# Point mutants of a minibinder against a Paenibacillus HPr domain-containing protein

Target, an HPr domain-containing protein from Paenibacillus: MERLTIAVHVPLGFHARPVSRWVSLAQTFQSHITVTFRDKTVDGKSALGLMALAVPGGAELEVCASGPDEQEALAALAGLASRSFST

Starting minibinder, 94 residues: SKVSAKNLSSSEIKKFIVSYAERKRKEGKVSDDIADLLLNVARDIEKLEKEGKSISIKKLARILKFNVKHEPGSGRLFAEKIQKLEKGESVDFN

Co-folded model of the target and the binder:
Amino acid sequence: MERLTIAVHVPLGFHARPVSRWVSLAQTFQSHITVTFRDKTVDGKSALGLMALAVPGGAELEVCASGPDEQEALAALAGLASRSFST
Amino acid sequence: SKVSAKNLSSSEIKKFIVSYAERKRKEGKVSDDIADLLLNVARDIEKLEKEGKSISIKKLARILKFNVKHEPGSGRLFAEKIQKLEKGESVDFN
Repeated sequence: MERLTIAVHVPLGFHARPVSRWVSLAQTFQSHITVTFRDKTVDGKSALGLMALAVPGGAELEVCASGPDEQEALAALAGLASRSFST
Repeated sequence: SKVSAKNLSSSEIKKFIVSYAERKRKEGKVSDDIADLLLNVARDIEKLEKEGKSISIKKLARILKFNVKHEPGSGRLFAEKIQKLEKGESVDFN
């Protein structure tokens, strides 16, 4: 299991478009992924779960990955977030 | 096609989401990001059904309203349609 803190640098927050890109990327990995914001933890491959967190811009997420590609998954998701969920 | 909230099941909501997302993407009226989001929502509903669970139209409407209200075009319109269904209105998903 690997863990990383990922910042959401999107002014409108972790809303539809960033969530869509996150889920599309996360689903390419075999590892189980969880996202925690405040005291709520959701499946990091669930669009409904992620949207329900209502993460504002500038917030930080705790992201955990557990599986054969856990390091690659966290690196990819951190990379996506560092590009403000562009491309 | 027109839809009423009366007796609308999770399975029916899932089918409308998939049909809407695929059609609007093909028509160029929703971005790939938003179409994929809607399709992933349908997938999540299916997972809930496999667990013997469902999502209420009220919860779905709240989640979508918050997350797509600033999206141009058919993504925002879809959230508005779900909100109308939650209020008991008949809705056209064209």

The site comprised two helical stretches of the target, A16 to Q27 and A47 to A52, and their adjoining loops. Binder helices 2 and 3 covered a nonpolar patch formed by target A16, V19, L48 and M51, bordered by the polar R17, R21, Q27 and S46. All structures and binding effects were computed rather than measured. Each mutant was made from the working design, the best sequence up to that point.

(1) R43K changed a helix 2 arginine that hydrogen-bonded to target Q27. Predicted binding showed no real change from the starting design. The shorter lysine only grazed Q27, suggesting that this hydrogen bond contributed little.

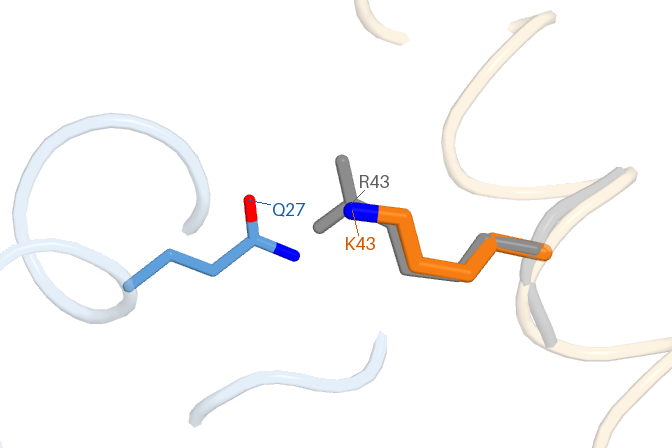
R43K beside target Q27, with the old side chain in gray, the new one in orange and the target in blue. Dashes in these pictures mark polar contacts in a single prediction; the discussion ignores those that don't recur across predictions.

(2) V41M lengthened a helix 2 residue that rested against target L48. The mutation left modelled binding about as it was. Methionine reached target M51 as well as L48, but the added contact brought no evident benefit.

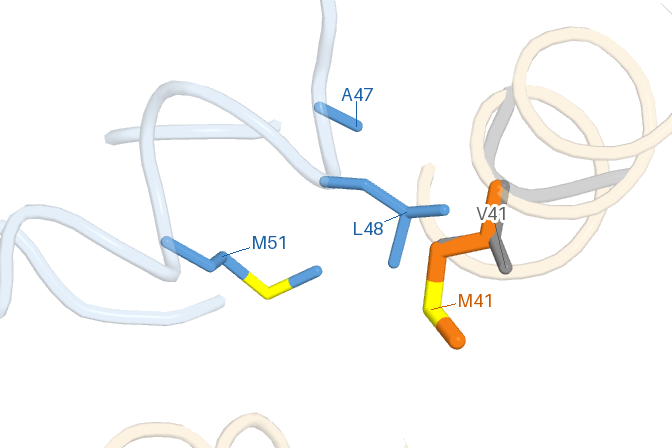
V41M with target A47, L48 and M51.

(3) D36Q removed a negative charge from helix 2, where aspartate lightly touched target S20 and S24. Computed binding was on par with that of the working design. Glutamine was just as loosely engaged, consistent with a peripheral position.

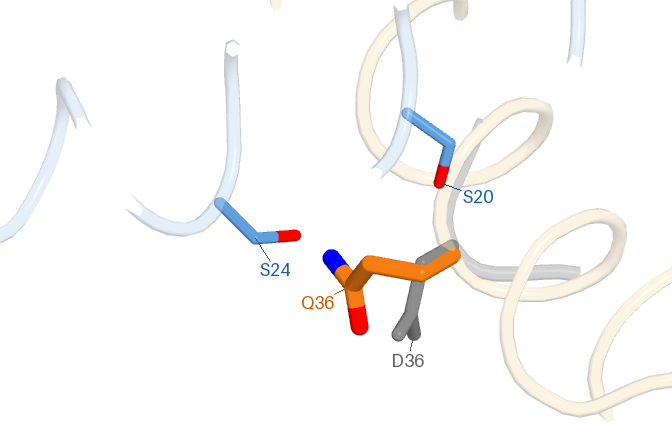
D36Q with target S20 and S24.

(4) H70F replaced a loop histidine lying against target L12. The prediction was essentially unchanged. Phenylalanine kept the L12 contact, so either ring seemed adequate to cover this leucine.

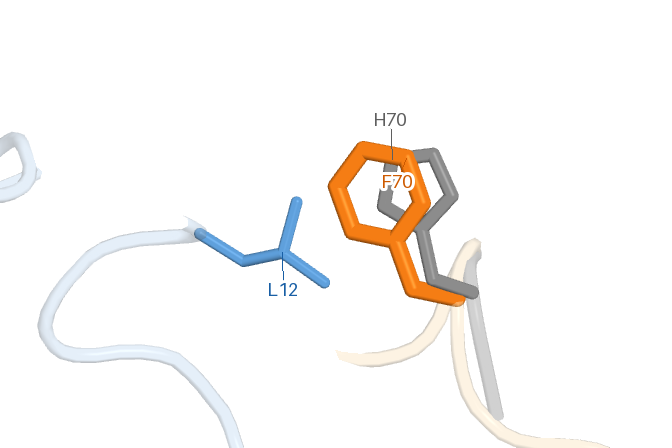
H70F with target L12.

(5) F16I altered a helix 1 residue with no persistent target contact. The mutation strengthened predicted binding, and this mutant became the working design. Isoleucine made no persistent contact either, so the interface did not explain the gain; an effect on the binder's own packing was one possibility.

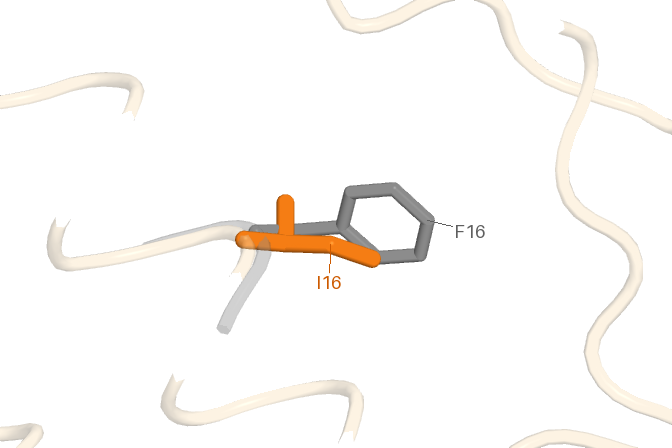
F16I, with no target residue near enough to draw.

(6) N67I replaced a helix 3 asparagine that lay against target M51 and hydrogen-bonded to its backbone, while its own backbone bonded to that of target A16. Modelled binding was weaker than that of the working design. Isoleucine touched A16 and M51 but formed neither bond, and binder F66 lost contact with target A54. Nonpolar contact at this position apparently did not repay those losses.

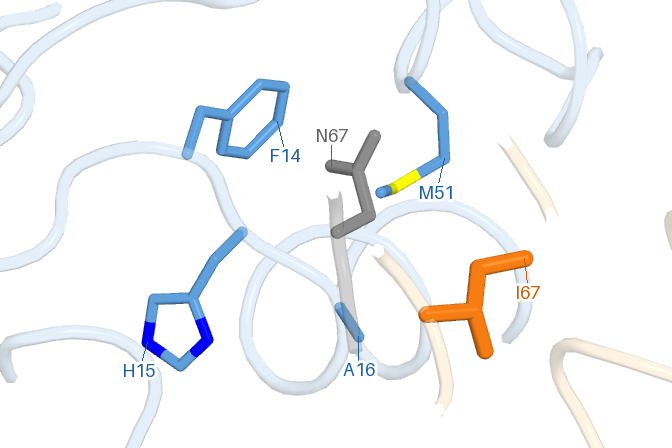
N67I with target F14, H15, A16 and M51.

(7) R43E reversed the charge of the helix 2 arginine that touched and hydrogen-bonded to target Q27. Computed binding did not shift appreciably. Glutamate, like lysine, scarcely reached Q27, implying that neither the bond nor the charge mattered much.

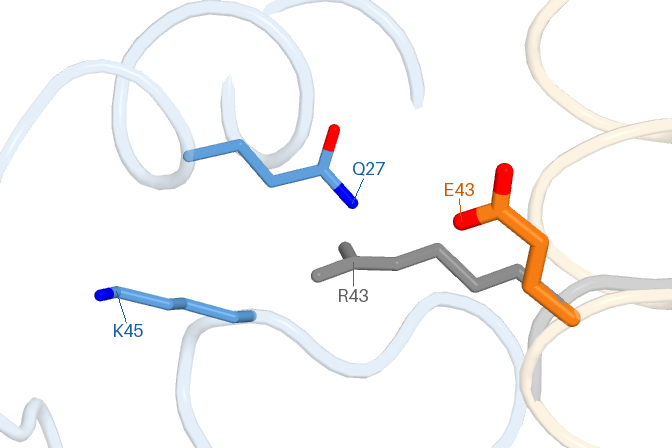
R43E with target Q27 and K45.

(8) D44F replaced a helix 2 aspartate that contacted target S46 and L48 and hydrogen-bonded to S46 and the backbone of A47 and L48. The mutation left predicted binding much the same. Phenylalanine lay against target D43, K45 and S46. Binder N40 traded its bond to target Q27 for bonds to the backbone of target K45 and A47, and binder L37 gained contact with A47. This rearrangement may have offset the lost aspartate bonds.

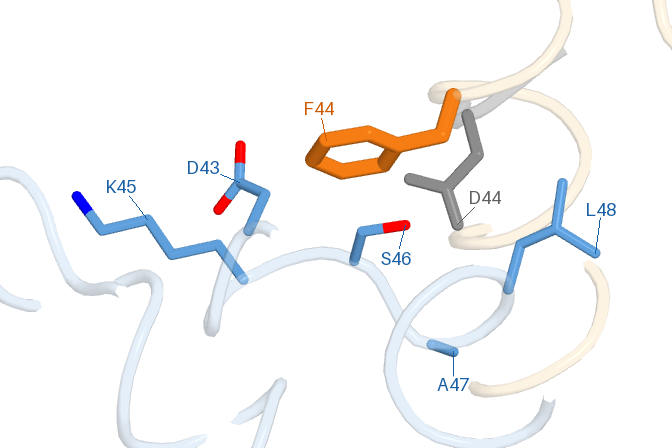
D44F with target D43, K45, S46, A47 and L48.

(9) K84A truncated a helix 4 lysine that had no stable contact with the target. Expected binding matched that of the working design. Alanine likewise stayed out of the interface, which probably accounted for the tolerance.

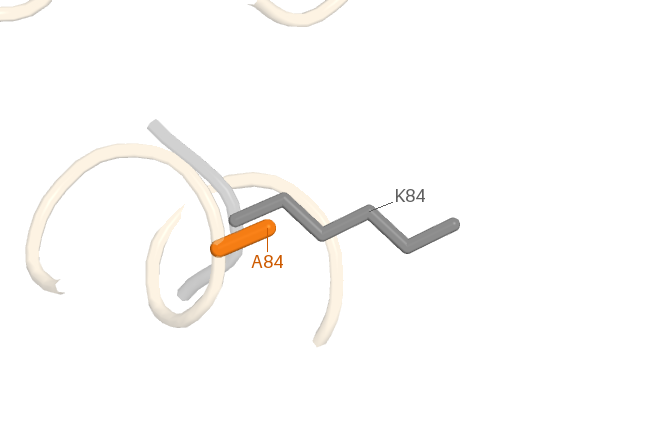
K84A, with no target residue near enough to draw.

(10) I45V shortened a helix 2 residue that only brushed target L48. No clear change in binding was predicted. Valine brushed L48 too, so the missing methyl group had probably done little there.

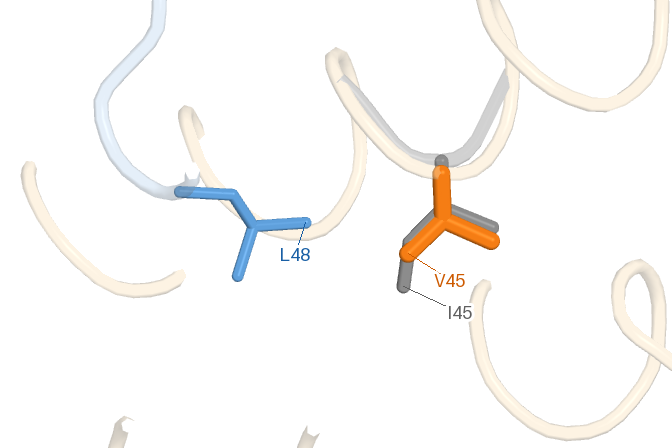
I45V with target L48.

(11) N67L replaced the helix 3 asparagine bonded to the backbone of target A16 and M51. The mutation left modelled binding about level with the working design. Leucine lost both bonds and only grazed A16, while binder R43 and F66 lost their contacts with target Q27 and A54, respectively. In the altered pose, however, binder S31 hydrogen-bonded to target R17, binder I34 also met R17, and F66 reached target L12. These gains, absent with isoleucine, may have compensated.

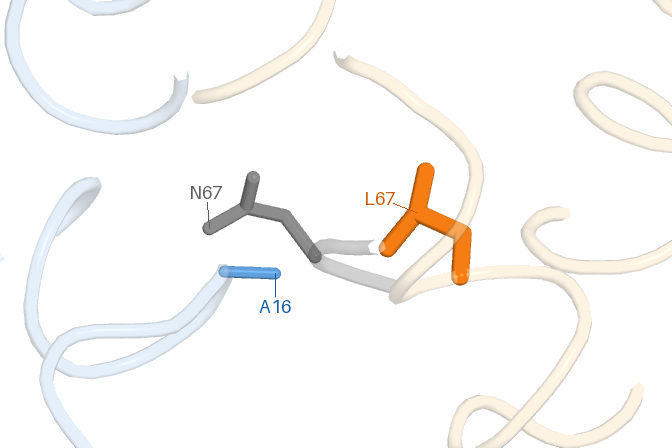
N67L with target A16, the old binder superimposed on the new pose.

(12) V68L enlarged a helix 3 residue that scarcely reached target A16. Predicted binding was stronger than that of the working design, and the mutation was carried forward with F16I. Leucine settled against A16, its extra length probably closing a gap over the small nonpolar side chain.

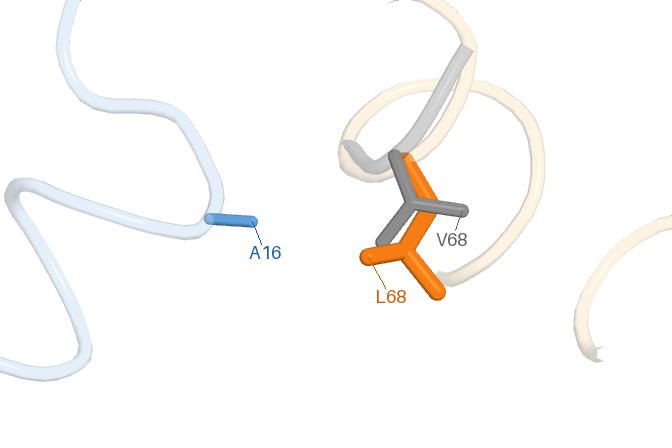
V68L with target A16.

(13) V41W put tryptophan in place of the helix 2 valine resting on target L48. The prediction was a large regression from the working design. Tryptophan contacted target A47, L48 and M51, so more contacts did not mean a better fit. Because flexible methionine had been tolerated, the likely problem was a bulky, rigid ring crowding the center of the interface.

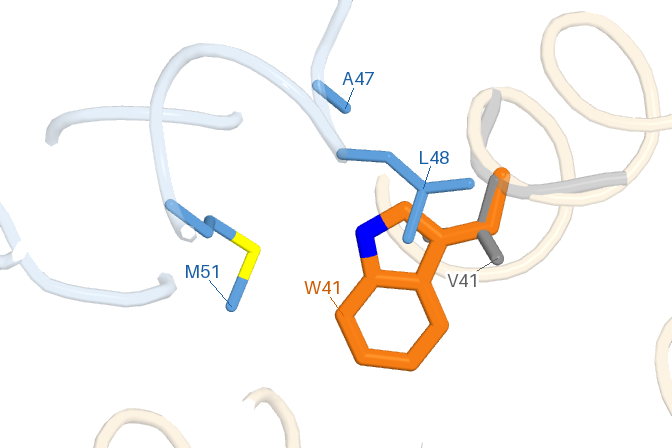
V41W with target A47, L48 and M51.

(14) N40F replaced a helix 2 asparagine that touched target V23 and hydrogen-bonded to target Q27. The mutation had little effect on computed binding. The ring spread over target V23, S24 and Q27, and binder R43 gained a bond to the backbone of target K45, plausibly balancing the lost hydrogen bond.

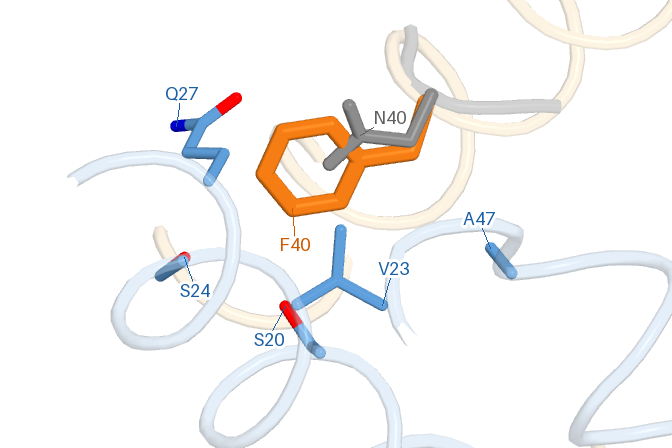
N40F with target S20, V23, S24, Q27 and A47.

(15) N67M substituted methionine for the helix 3 asparagine that bonded to the target backbone at A16 and M51. Predicted binding fell below that of the working design. Methionine touched target H15 and M51 but made neither bond; binder I63 also lost contact with target A52, and binder L68 with target A16. As with isoleucine, the lost bonds appeared costly when nothing was gained elsewhere.

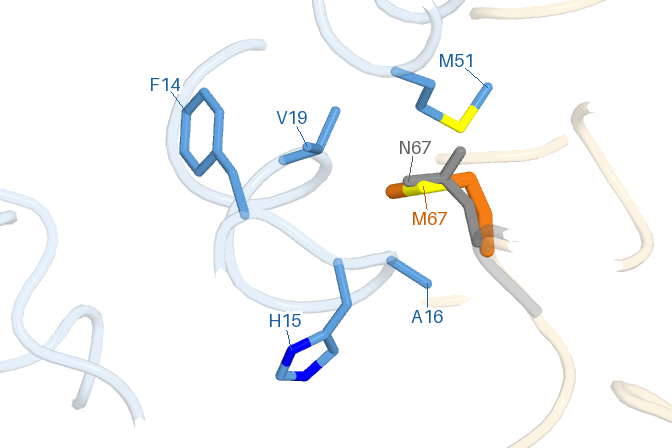
N67M with target F14, H15, A16, V19 and M51.

(16) N40H changed the helix 2 asparagine that engaged target V23 and Q27. Modelled binding showed no meaningful change. Histidine kept the V23 contact and hydrogen-bonded to target S24 instead of Q27, apparently an even exchange.

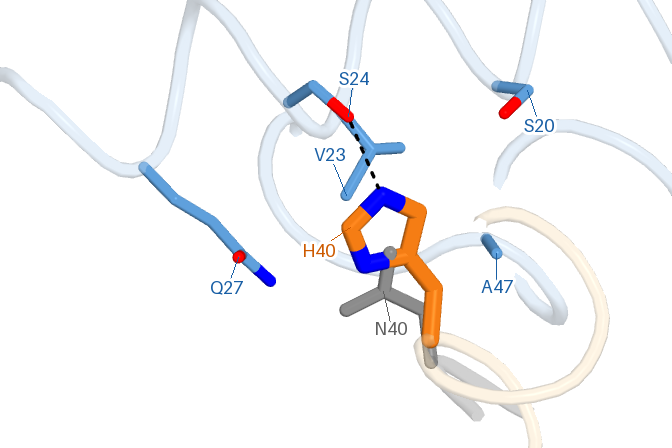
N40H with target S20, V23, S24, Q27 and A47.

(17) D36S shortened the helix 2 aspartate that skimmed target S20 and S24. The mutation left expected binding where it was. Serine made the same marginal contacts, agreeing with D36Q that little seemed to depend on this side chain.

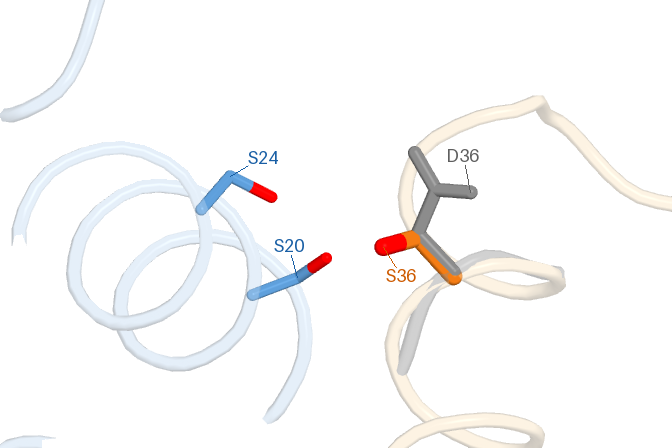
D36S with target S20 and S24.

(18) K6S changed a loop lysine near the binder's N terminus that had no lasting target contact. Computed binding was comparable to that of the working design. Serine made no lasting contact either, so the interface was presumably undisturbed.

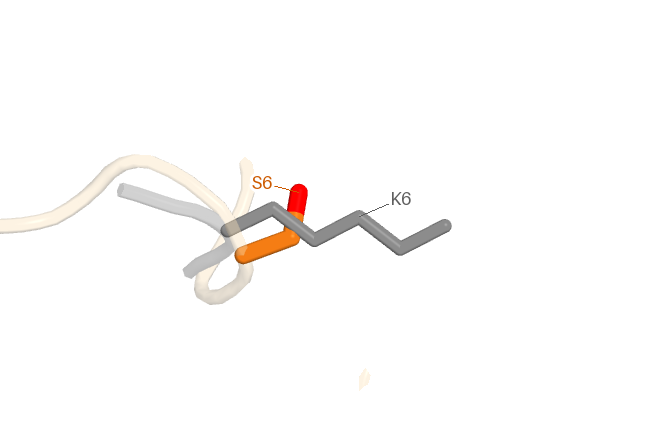
K6S, with no target residue near enough to draw.

(19) K47I replaced a helix 2 lysine that formed a salt bridge with target D43. Predicted binding stayed about the same. Isoleucine had no consistent target contact, suggesting that the bridge was dispensable, as ion pairs exposed to water often are.

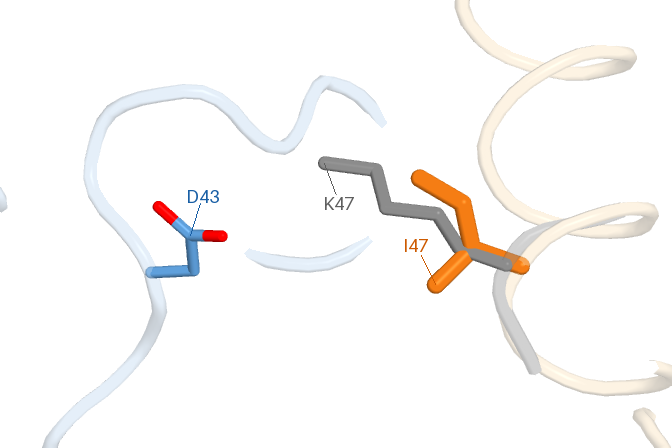
K47I with target D43.

The best design carried F16I and V68L, had a confidently modelled interface, and was predicted to bind far better than the starting design.

Final sequence: SKVSAKNLSSSEIKKIIVSYAERKRKEGKVSDDIADLLLNVARDIEKLEKEGKSISIKKLARILKFNLKHEPGSGRLFAEKIQKLEKGESVDFN

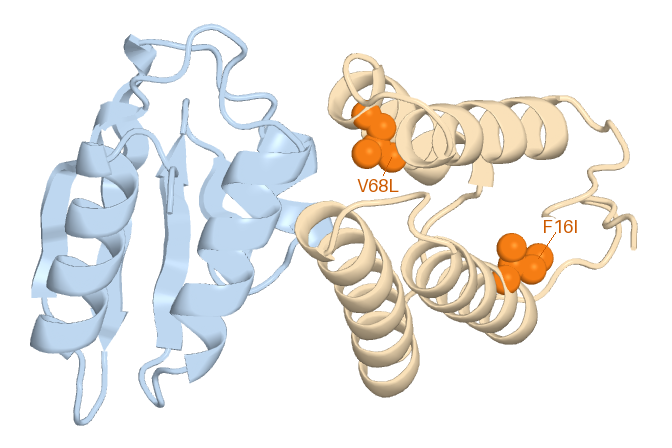
The final complex, with the target in pale blue, the binder in pale orange and the side chains that differ from the start as orange spheres.

For this target, the predictions favored a nonpolar center of moderately sized side chains. Binder L37, V41, I55 and I63 together covered target A16, V19, L48 and M51, although only V41 among them was varied. It tolerated methionine, whereas tryptophan was the clearest substitution to avoid. Leucine was preferred to valine at binder position 68, against target A16, and isoleucine to phenylalanine at binder position 16, outside the interface.

Among polar positions, the predictions favored keeping binder N67 and its hydrogen bonds to the target backbone: isoleucine and methionine were unfavorable there, and leucine broke even in an altered pose. Binder D33 formed salt bridges with target R17 and R21, and binder E71 with R17, but neither was tested. Binder positions 36, 40, 43, 44, 45, 47 and 70 accepted every substitution tried without clear predicted gain or loss, and so appeared to allow a wider choice of side chain.